# An antibody Fv against the strands and loops of PaaI

The surface this antibody Fv covers on acyl-coenzyme A thioesterase PaaI, from Peptoniphilus, is a patch of β-strands and neighbouring loops, where exposed valines and a tyrosine lie among charged side chains. All structures and binding outcomes here are computed predictions, with no experimental measurements behind them.

Target sequence: MEIINFKKLFENDEYVRRSNISLVELSGDNLVLKMKPEKNQFNAYNILHGAEIFALMDTAAGCLSIAMGRKGVTLDSSVNFISSVFLGEEIYSETKIIHSGKSTEVIEVLAKKGDKIVAKGSFTLFIVGEIEISGKDF

Starting Fv: VH: QVQLVQSGAEVKKPGASVKVSCKASGYAFTEFYINWMRQAPGQGLEWMGWINADDGETTYADKFQGRVTFTLDTSISTAYMELSRLRSDDTAVYYCARTYPGSLIVSYWGQGTLVTVSS VL: DVVMTQSPLSLPVTLGQPASISCRSSQSLVDSDGKIELHWYLQKPGQSPQLLIYLASERQSGVPDRFSGSGSGTDFTLKISRVEAEDVGVYYCMQNLDGPATFGQGTKLEIK

The predicted pose of the binder on its target:
């Protein structure tokens, strides 16, 4: 079984790099990502596109699955966009496992600006395999 | 795992100063704030202020303004709190705590440092 | 400063029974966005405090669902549906809406 280094996998992800997403915490099933959006991710009114917030949240769910040693692909998701994010603001995602089954995982993800929840979502992942993971320590 | 490990207990005389350290591990230190709280015996918790671990900017609660100083050594992921002109009512357990920038919702605390001020 | 007042200050409870802790603030804790800046912490014996509930009703990750928070404005309640031995400790409410963050006096929960 191939052993995969989690931080190298994350750091080498071109989407993560291009989107200014960084890993700031991984502690058990709590995976925290930070996004510092660039101007090209904003609409003409300097409001961050909802798709960018969704992408941060989906990335967090997928990364948590990998960190737990499971290859998960997003089967379904539901996201409520609650508050706008403006140019110059940074957002964080937080994960919580709601259900961990044989073939599925349900992960709740929050996107936050300070104490304010800007989006809340539920992500159902379909598990397509298992992997051995190393390199999760900071 | 996220850890905040504080320096050991201190006994001080009135008028002295105390400096408590808080060493962080398990996360990207400069991405969060460090808060300082205290708890006098038999009393509730009291917020003393915070420091931004990225740029060192501080905010002190009014009660402590002029007596407390927060500093950092980011090379060793450590925050410091110094309280001067100690009085007997400064006897308390002092805590460091991590929050997101600008947040006061604390999910990780240090183990606490007992400071006893007696003549 | 905002004054936070808890009741009761001492709460003996039989294992398996419910418990309820009240917290009152000297002013509304609802901010301009409708967010309620009231949080609950548990300090177990010999340990540092730990977050249980934030924003009045949101359970922190890892906190059992027997803990729930409710309330708005100036009156808030923490409920434990079924007290377990591990729930022993001192419970604090905290506000961070206005001025320095302030805490209630604490409610000591004990098993009878």
């Amino acid at each position: 079984m191939e052993i995969i280094n989690f931080k190298k996998l994350f750091e080498n992800d071109e989407y993560v790099r291009r989107s200014n997403i960084s890993l700031v915490e991984l502690s058990g099933d709590n995976l925290v990502l930070k996004m510092k959006p660039e101007k090209n991710q904003f609409n003409a009114y300097n409001i961050l596109h909802g798709a960018e917030i969704f992408a941060l949240m989906d990335t967090a769910a997928g990364c948590l699955s990998i960190a737990m040693g499971r290859k998960g692909v997003t089967l379904d998701s539901s996201v409520n966009f609650i508050s706008s994010v403006f140019l110059g603001e940074e957002i964080y995602s937080e994960t919580k496992i709601i259900h961990s089954g044989k073939s599925t995982e349900v992960i709740e993800v929050l996107a936050k600006k300070g104490d304010k929840i800007v989006a809340k979502g539920s992500f159902t992942l379909f598990i397509v395999g298992e992997i051995e993971i190393s390199g999760k320590d900071f | 795992q996220v850890q905040l490990v504080q320096s050991g207990a201190e006994v001080k005389k009135p008028g002295a100063s105390v400096k408590v350290s808080c060493k962080a591990s398990g996360y990207a230190f400069t991405e969060f704030y460090i808060n300082w709280m205290r708890q006098a015996p038999g009393q509730g918790l009291e917020w003393m202020g915070w420091i931004n671990a990225d740029d060192g900017e501080t905010t002190y609660a009014d009660k402590f303004q002029g007596r407390v100083t927060f500093t950092l050594d980011t090379s060793i992921s450590t925050a410091y709190m110094e309280l001067s002109r100690l009085r007997s009512d400064d006897t308390a357990v002092y805590y460091c705590a991590r929050t997101y920038p600008g947040s006061l919702i604390v999910s990780y605390w240090g183990q606490g440092t007992l400071v006893t001020v007696s003549s | 400063d905002v004054v936070m007042t808890q009741s009761p200050l001492s709460l003996p409870v039989t294992l398996g029974q419910p418990a309820s802790i009240s917290c009152r603030s000297s002013q509304s804790l609802v901010d301009s966005d409708g967010k309620i800046e009231l949080h609950w912490y548990l300090q177990k014996p010999g340990q540092s405090p730990q977050l249980l509930i934030y924003l009045a009703s949101e359970r922190q990750s890892g906190v059992p669902d027997r803990f729930s928070g409710s309330g708005s404005g100036t009156d808030f309640t923490l409920k434990i549906s079924r007290v377990e031995a591990e729930d022993v400790g001192v419970y604090y409410c905290m506000q961070n809406l206005d001025g320095p963050a302030t805490f209630g006096q604490g409610t000591k929960l004990e098993i009878k």

Binder residues carry H: for the heavy chain or L: for the light chain, and target residues have no prefix. Numbering is sequential along each chain and follows no antibody scheme.

In the starting model, CDR-H1 lies against Val24, while CDR-H3 reaches from Glu25 across Tyr92 and Glu94 to the loop residue Asp115. Each variant is built on and compared with the reference, the best design so far.

## The Val24 strand and the Asp115 loop

The variant combining H:Gly26→Phe, H:Ala28→Val and H:Phe32→Tyr is assessed against the starting design, and its predicted binding is worse. In the reference, these CDR-H1 residues have different roles: H:Gly26 grazes Phe138, H:Ala28 pairs its backbone with Val24, and both H:Ala28 and H:Phe32 rest against that valine. Larger side chains may crowd this spot, but the variant has no reliable pose and no single replacement can be blamed.

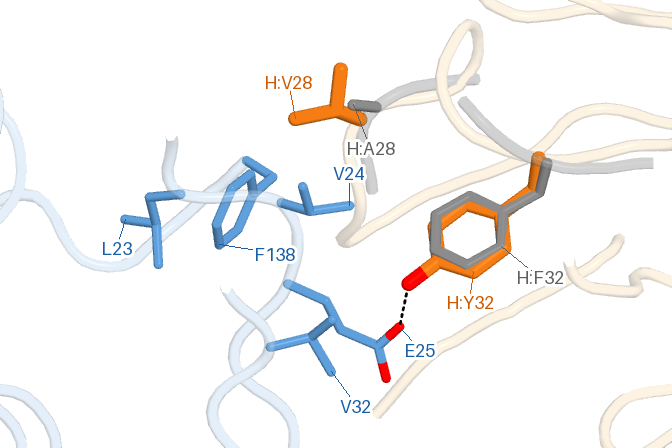
H:Ala28→Val and H:Phe32→Tyr near Val24, Glu25 and Phe138, with old side chains gray, new ones orange and target residues blue. Throughout, dashed lines are the polar contacts of just the one model drawn; the discussion ignores those that don't recur across predictions.

Compared with the reference, the binder carrying H:Ser107→Arg shows a large gain in predicted affinity. The CDR-H3 serine makes no lasting contact, whereas the longer, positive arginine forms a salt bridge with Asp115. It also approaches the like charge of Lys112, but the attraction apparently outweighs that cost. This variant becomes the reference.

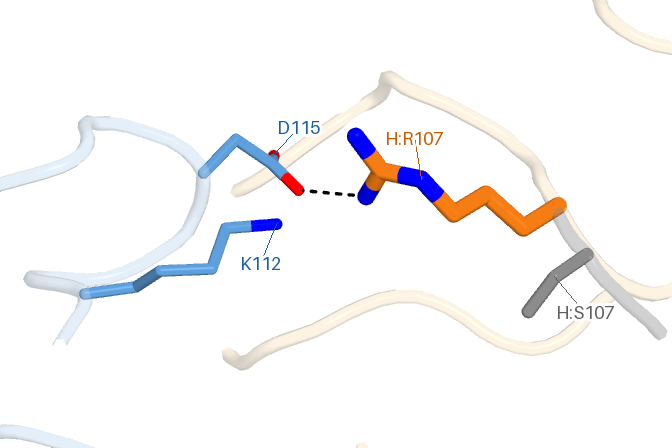
H:Ser107→Arg with Lys112 and Asp115.

Together, H:Tyr100→Lys, H:Pro101→Tyr and L:Ser32→Asp are a large loss for predicted binding. In the reference CDR-H3, H:Tyr100 lies against Tyr92 and Gly114 and hydrogen-bonds to Glu94, while H:Pro101 brushes Tyr92. L:Ser32, in CDR-L1, has no stable contact. Exchanging a rigid proline for a bulky ring could reshape the loop, though the variant cannot be placed well enough to tell. The reference stays.

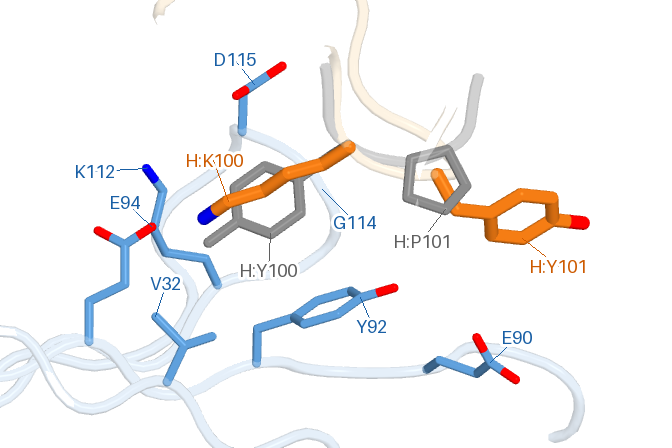
H:Tyr100→Lys and H:Pro101→Tyr, overlaid on the reference pose near Tyr92, Glu94 and Gly114.

## The Leu26 backbone and the Tyr92 patch

Provided H:Gly26→Met is present, the binder's hold on the target is predicted to tighten. Glycine only skims Glu25, Leu26 and Phe138. Methionine packs against Ser27 and makes a backbone-to-backbone hydrogen bond with Leu26. Glycine has the same backbone groups, so a likely explanation is that a less flexible residue settles CDR-H1 into a shape that pairs with the strand. The replacement is carried forward.

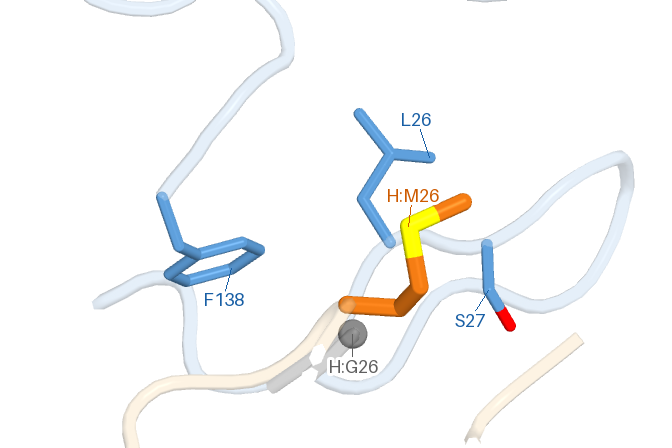
H:Gly26→Met beside Leu26, Ser27 and Phe138.

Set against this reference, the variant with H:Met26→Gly, H:Ile105→Val and H:Arg107→Gln is predicted to bind worse. The Leu26 backbone bond and the Asp115 salt bridge both disappear, and glutamine merely brushes Glu94. Valine keeps the packing that isoleucine makes against Asp115 from CDR-H3. Elsewhere, H:Glu31 gains a backbone hydrogen bond to Tyr92 and H:Ala28 loses its packing against Phe138. The two lost polar links plausibly explain the decline, though their effects cannot be separated. None of the replacements is kept.

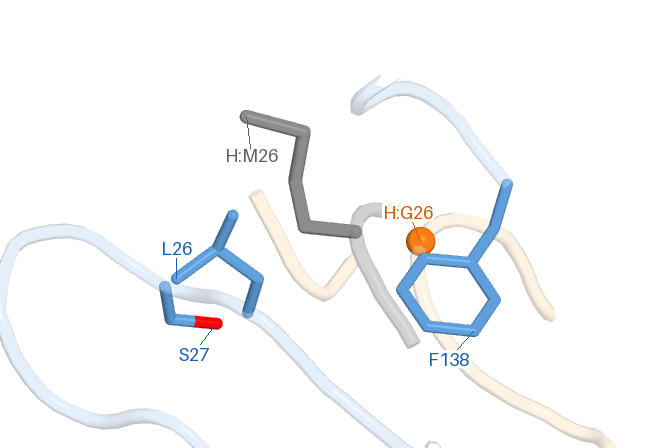
H:Met26→Gly beside Leu26, Ser27 and Phe138.

Relative to the reference, the binder carrying H:Tyr100→Gly, H:Arg107→Ala and L:Glu37→Leu shows a gain in modelled affinity. It gives up the tyrosine's contacts with Tyr92, Glu94 and Gly114, along with the arginine's bridge to Asp115 and its closeness to Lys112. CDR-L1 position 37 has no steady contact before or after. Meanwhile, H:Pro101 now packs against Val32 and Tyr92.

Removing bulk may let the proline settle onto these strands, but the contacts explain the gain only partly. All three replacements enter the reference as a set, so the arginine that helps in one setting proves dispensable in another.

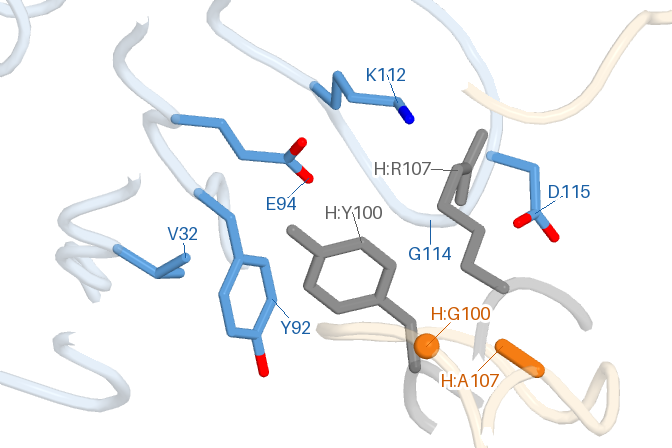
H:Tyr100→Gly and H:Arg107→Ala with Val32, Tyr92, Glu94, Lys112 and Asp115.

H:Gly102→Phe is a large loss for computed binding. This CDR-H3 glycine lightly touches Tyr92 and Gly114, and with phenylalanine no dependable pose emerges. There may be no room for a ring, or the loop may need a backbone turn that glycine makes easily. Glycine stays.

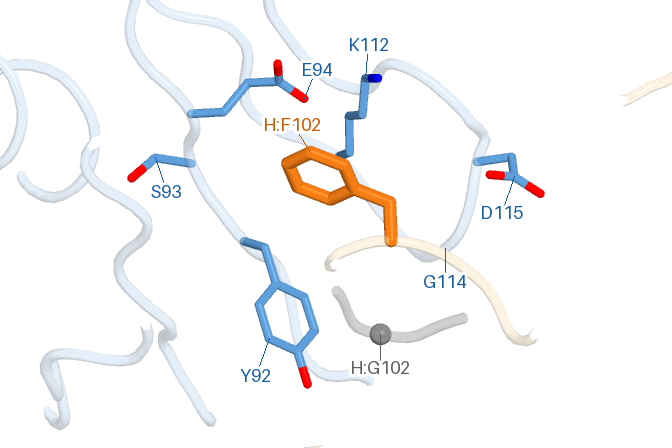
H:Gly102→Phe near Tyr92, Glu94 and Gly114.

## Around Glu25 and Asp115

With H:Tyr27→Trp in place, the binder's hold is expected to loosen greatly. The CDR-H1 tyrosine lies against Glu25, while the tryptophan variant has no trustworthy placement. Both residues are aromatic, which suggests that the ring's shape or its hydroxyl matters here. Tyrosine is retained.

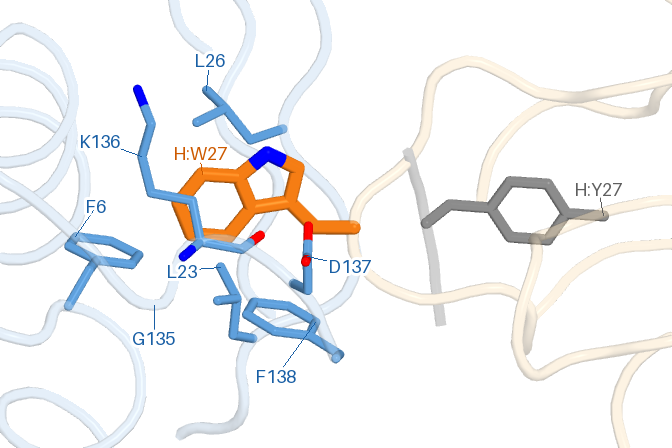
H:Tyr27→Trp near Leu23, Leu26 and Phe138.

The L:Leu55→Lys variant is weighed against the reference, and its predicted binding is far worse. Lysine preserves this CDR-L2 position's packing against Asp115 and even adds a salt bridge. However, H:Ser103 loses its hydrogen bond to Asp115, H:Met26 its backbone bond to Leu26, and H:Ala28 its packing against Phe138. The new charge pair seems to shift the Fv at the expense of other contacts, so leucine stays.

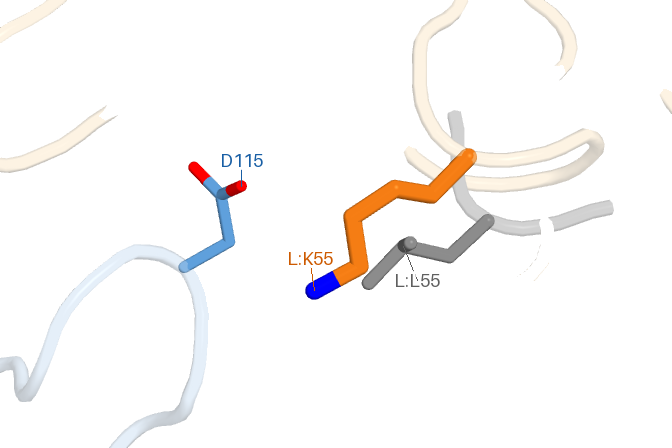
L:Leu55→Lys beside Asp115.

In comparison to the reference, the binder carrying H:Ile105→Tyr shows a large loss of predicted affinity. Isoleucine rests against Asp115, as valine does in the earlier variant, but tyrosine leaves the binding arrangement unresolved. The space probably suits a compact aliphatic group better than a long aromatic one. The reference is unchanged.

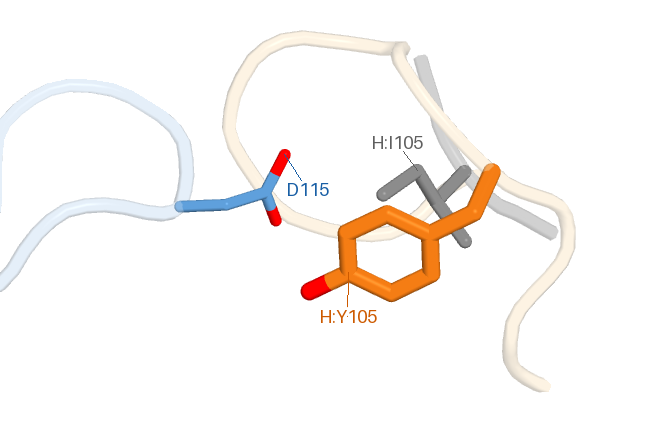
H:Ile105→Tyr, overlaid on the reference pose beside Asp115.

H:Met26→Phe is roughly binding-neutral in the prediction. Phenylalanine keeps both the Leu26 backbone bond and the packing against Ser27, supporting the idea that backbone shape matters more here than the exact side chain. It also hints that the first variant's loss arises at H:Ala28 or H:Phe32, although the backgrounds differ. Methionine remains.

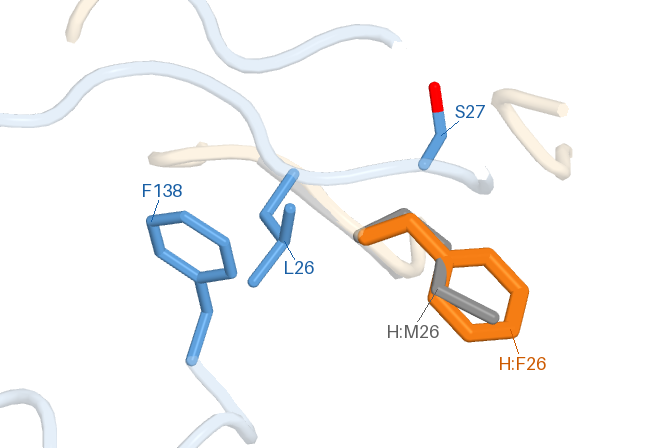
H:Met26→Phe beside Leu26, Ser27 and Phe138.

When H:Tyr27→Ala, H:Arg98→Ser and L:Tyr54→Ile are all present, the modelled hold loosens sharply. In the reference, Glu25 receives packing from H:Tyr27 and a salt bridge from H:Arg98 of CDR-H3, while the framework residue L:Tyr54 just reaches Lys112 and Asp115. Stripping Glu25 of these partners is a plausible cause, but there is no credible pose to confirm it. The variant is set aside.

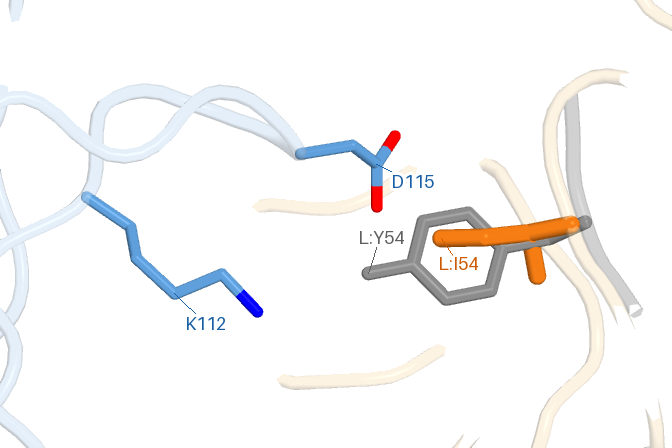
L:Tyr54→Ile, overlaid on the reference pose near Lys112 and Asp115.

## The heavy-chain loops over Val24 and Tyr92

Judged against the reference, the variant with H:Ala28→Leu, H:Gly102→Ser and H:Ile105→His has far worse predicted binding. Beforehand, alanine pairs with the Val24 backbone and nestles against Val24 and Phe138, glycine skims Tyr92 and Gly114, and isoleucine meets Asp115. The new contacts cannot be modelled reliably. Added bulk or polarity at any of these sites could be responsible, and none of the changes is kept.

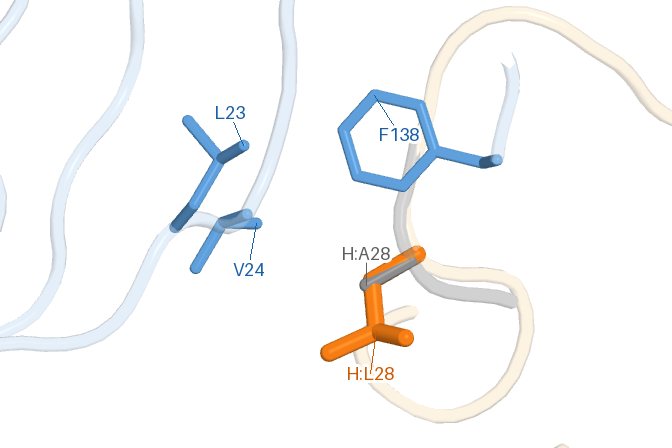
H:Ala28→Leu with Leu23, Val24 and Phe138.

Next to the reference, the binder carrying H:Phe32→Trp shows a steep drop in computed affinity. Phenylalanine makes a hydrophobic contact with Val24, whereas the tryptophan variant finds no convincing pose. Its larger double ring presumably overfills the site, so phenylalanine stays.

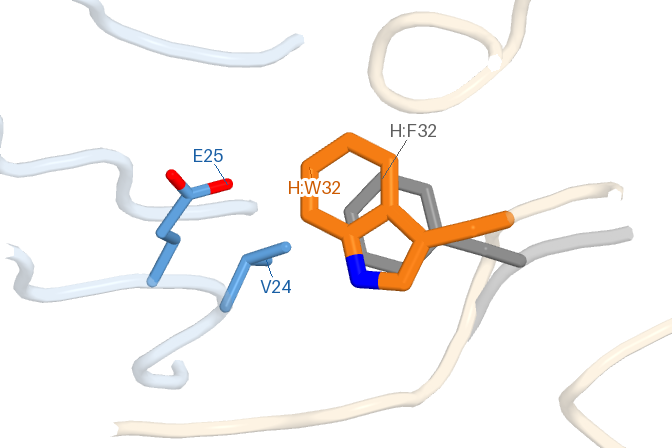
H:Phe32→Trp beside Val24 and Glu25.

The combination of H:Met26→Glu, H:Glu31→Leu and H:Pro101→Lys is a major loss for predicted binding. Leucine cannot keep the salt bridge from CDR-H1 to Lys34. Lysine brings a charge to where proline meets Val32 and Tyr92, and glutamate replaces the methionine at Leu26 and Ser27, near the acidic Glu25. Any of these could hurt, but the variant's placement is too uncertain to say which. The reference stands.

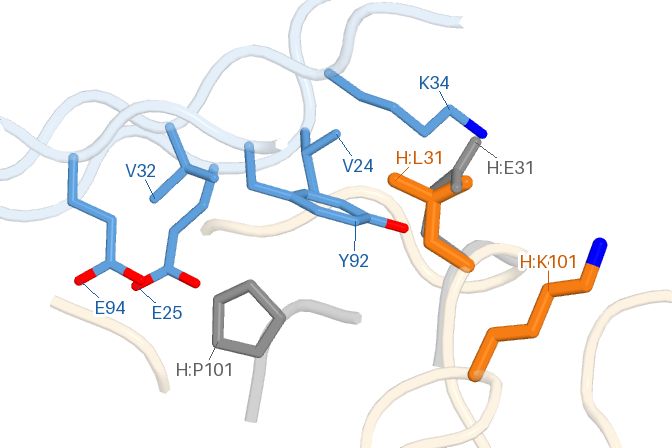
H:Glu31→Leu and H:Pro101→Lys, overlaid on the reference pose near Val24, Val32, Lys34 and Tyr92.

Given H:Phe32→Arg, H:Gly102→Leu and H:Ser103→Val, the binder's hold is predicted to weaken greatly. These put a charge in place of the ring on Val24, add bulk near Tyr92 and Gly114, and remove the CDR-H3 hydroxyl that bonds to Asp115. With no well-defined complex, each remains only a possible cause. The variant is dropped.

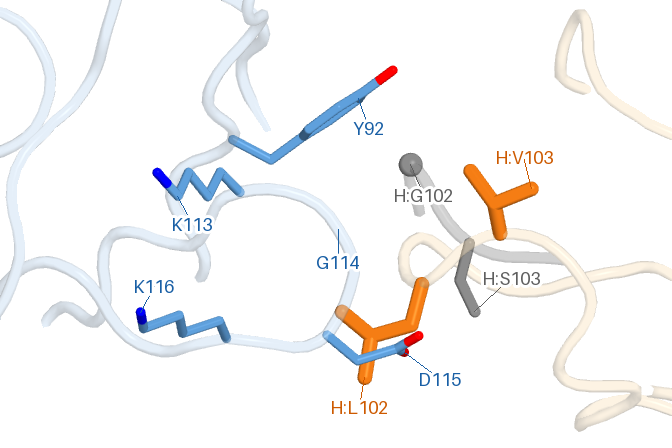
H:Gly102→Leu and H:Ser103→Val, overlaid on the reference pose near Tyr92, Gly114 and Asp115.

## The interface as a whole

The best design of the series carries H:Gly26→Met, H:Tyr100→Gly, H:Ser107→Ala and L:Glu37→Leu. It is predicted to bind far better than the start, and its interface is modelled with confidence.

Final Fv: VH: QVQLVQSGAEVKKPGASVKVSCKASMYAFTEFYINWMRQAPGQGLEWMGWINADDGETTYADKFQGRVTFTLDTSISTAYMELSRLRSDDTAVYYCARTGPGSLIVAYWGQGTLVTVSS VL: DVVMTQSPLSLPVTLGQPASISCRSSQSLVDSDGKILLHWYLQKPGQSPQLLIYLASERQSGVPDRFSGSGSGTDFTLKISRVEAEDVGVYYCMQNLDGPATFGQGTKLEIK

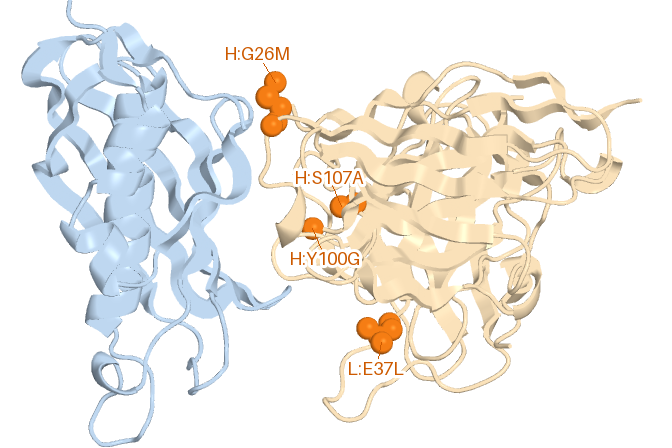
The final complex, with the target pale blue, the binder pale orange and side chains that differ from the start as orange spheres.

Along the strand from Val24 to Ser27, the predictions favor backbone pairing by H:Ala28 and by methionine or phenylalanine at heavy position 26. They favor keeping H:Phe32 against Val24, H:Tyr27 and the positive H:Arg98 at Glu25, and the negative H:Glu31 opposite Lys34. Over Val32 and Tyr92, the preferred arrangement is H:Pro101 flanked by glycines. Around Asp115, it is the small hydrogen-bond donor H:Ser103 with the aliphatic H:Ile105 and L:Leu55. Arginine at heavy position 107 helps the starting design, but the best one does without it.

The predictions argue against tryptophan at heavy positions 27 and 32, aromatic rings at heavy positions 102 and 105, and lysine at light position 55. On this surface they favor close fit and backbone pairing over added bulk, or a salt bridge that costs contacts elsewhere.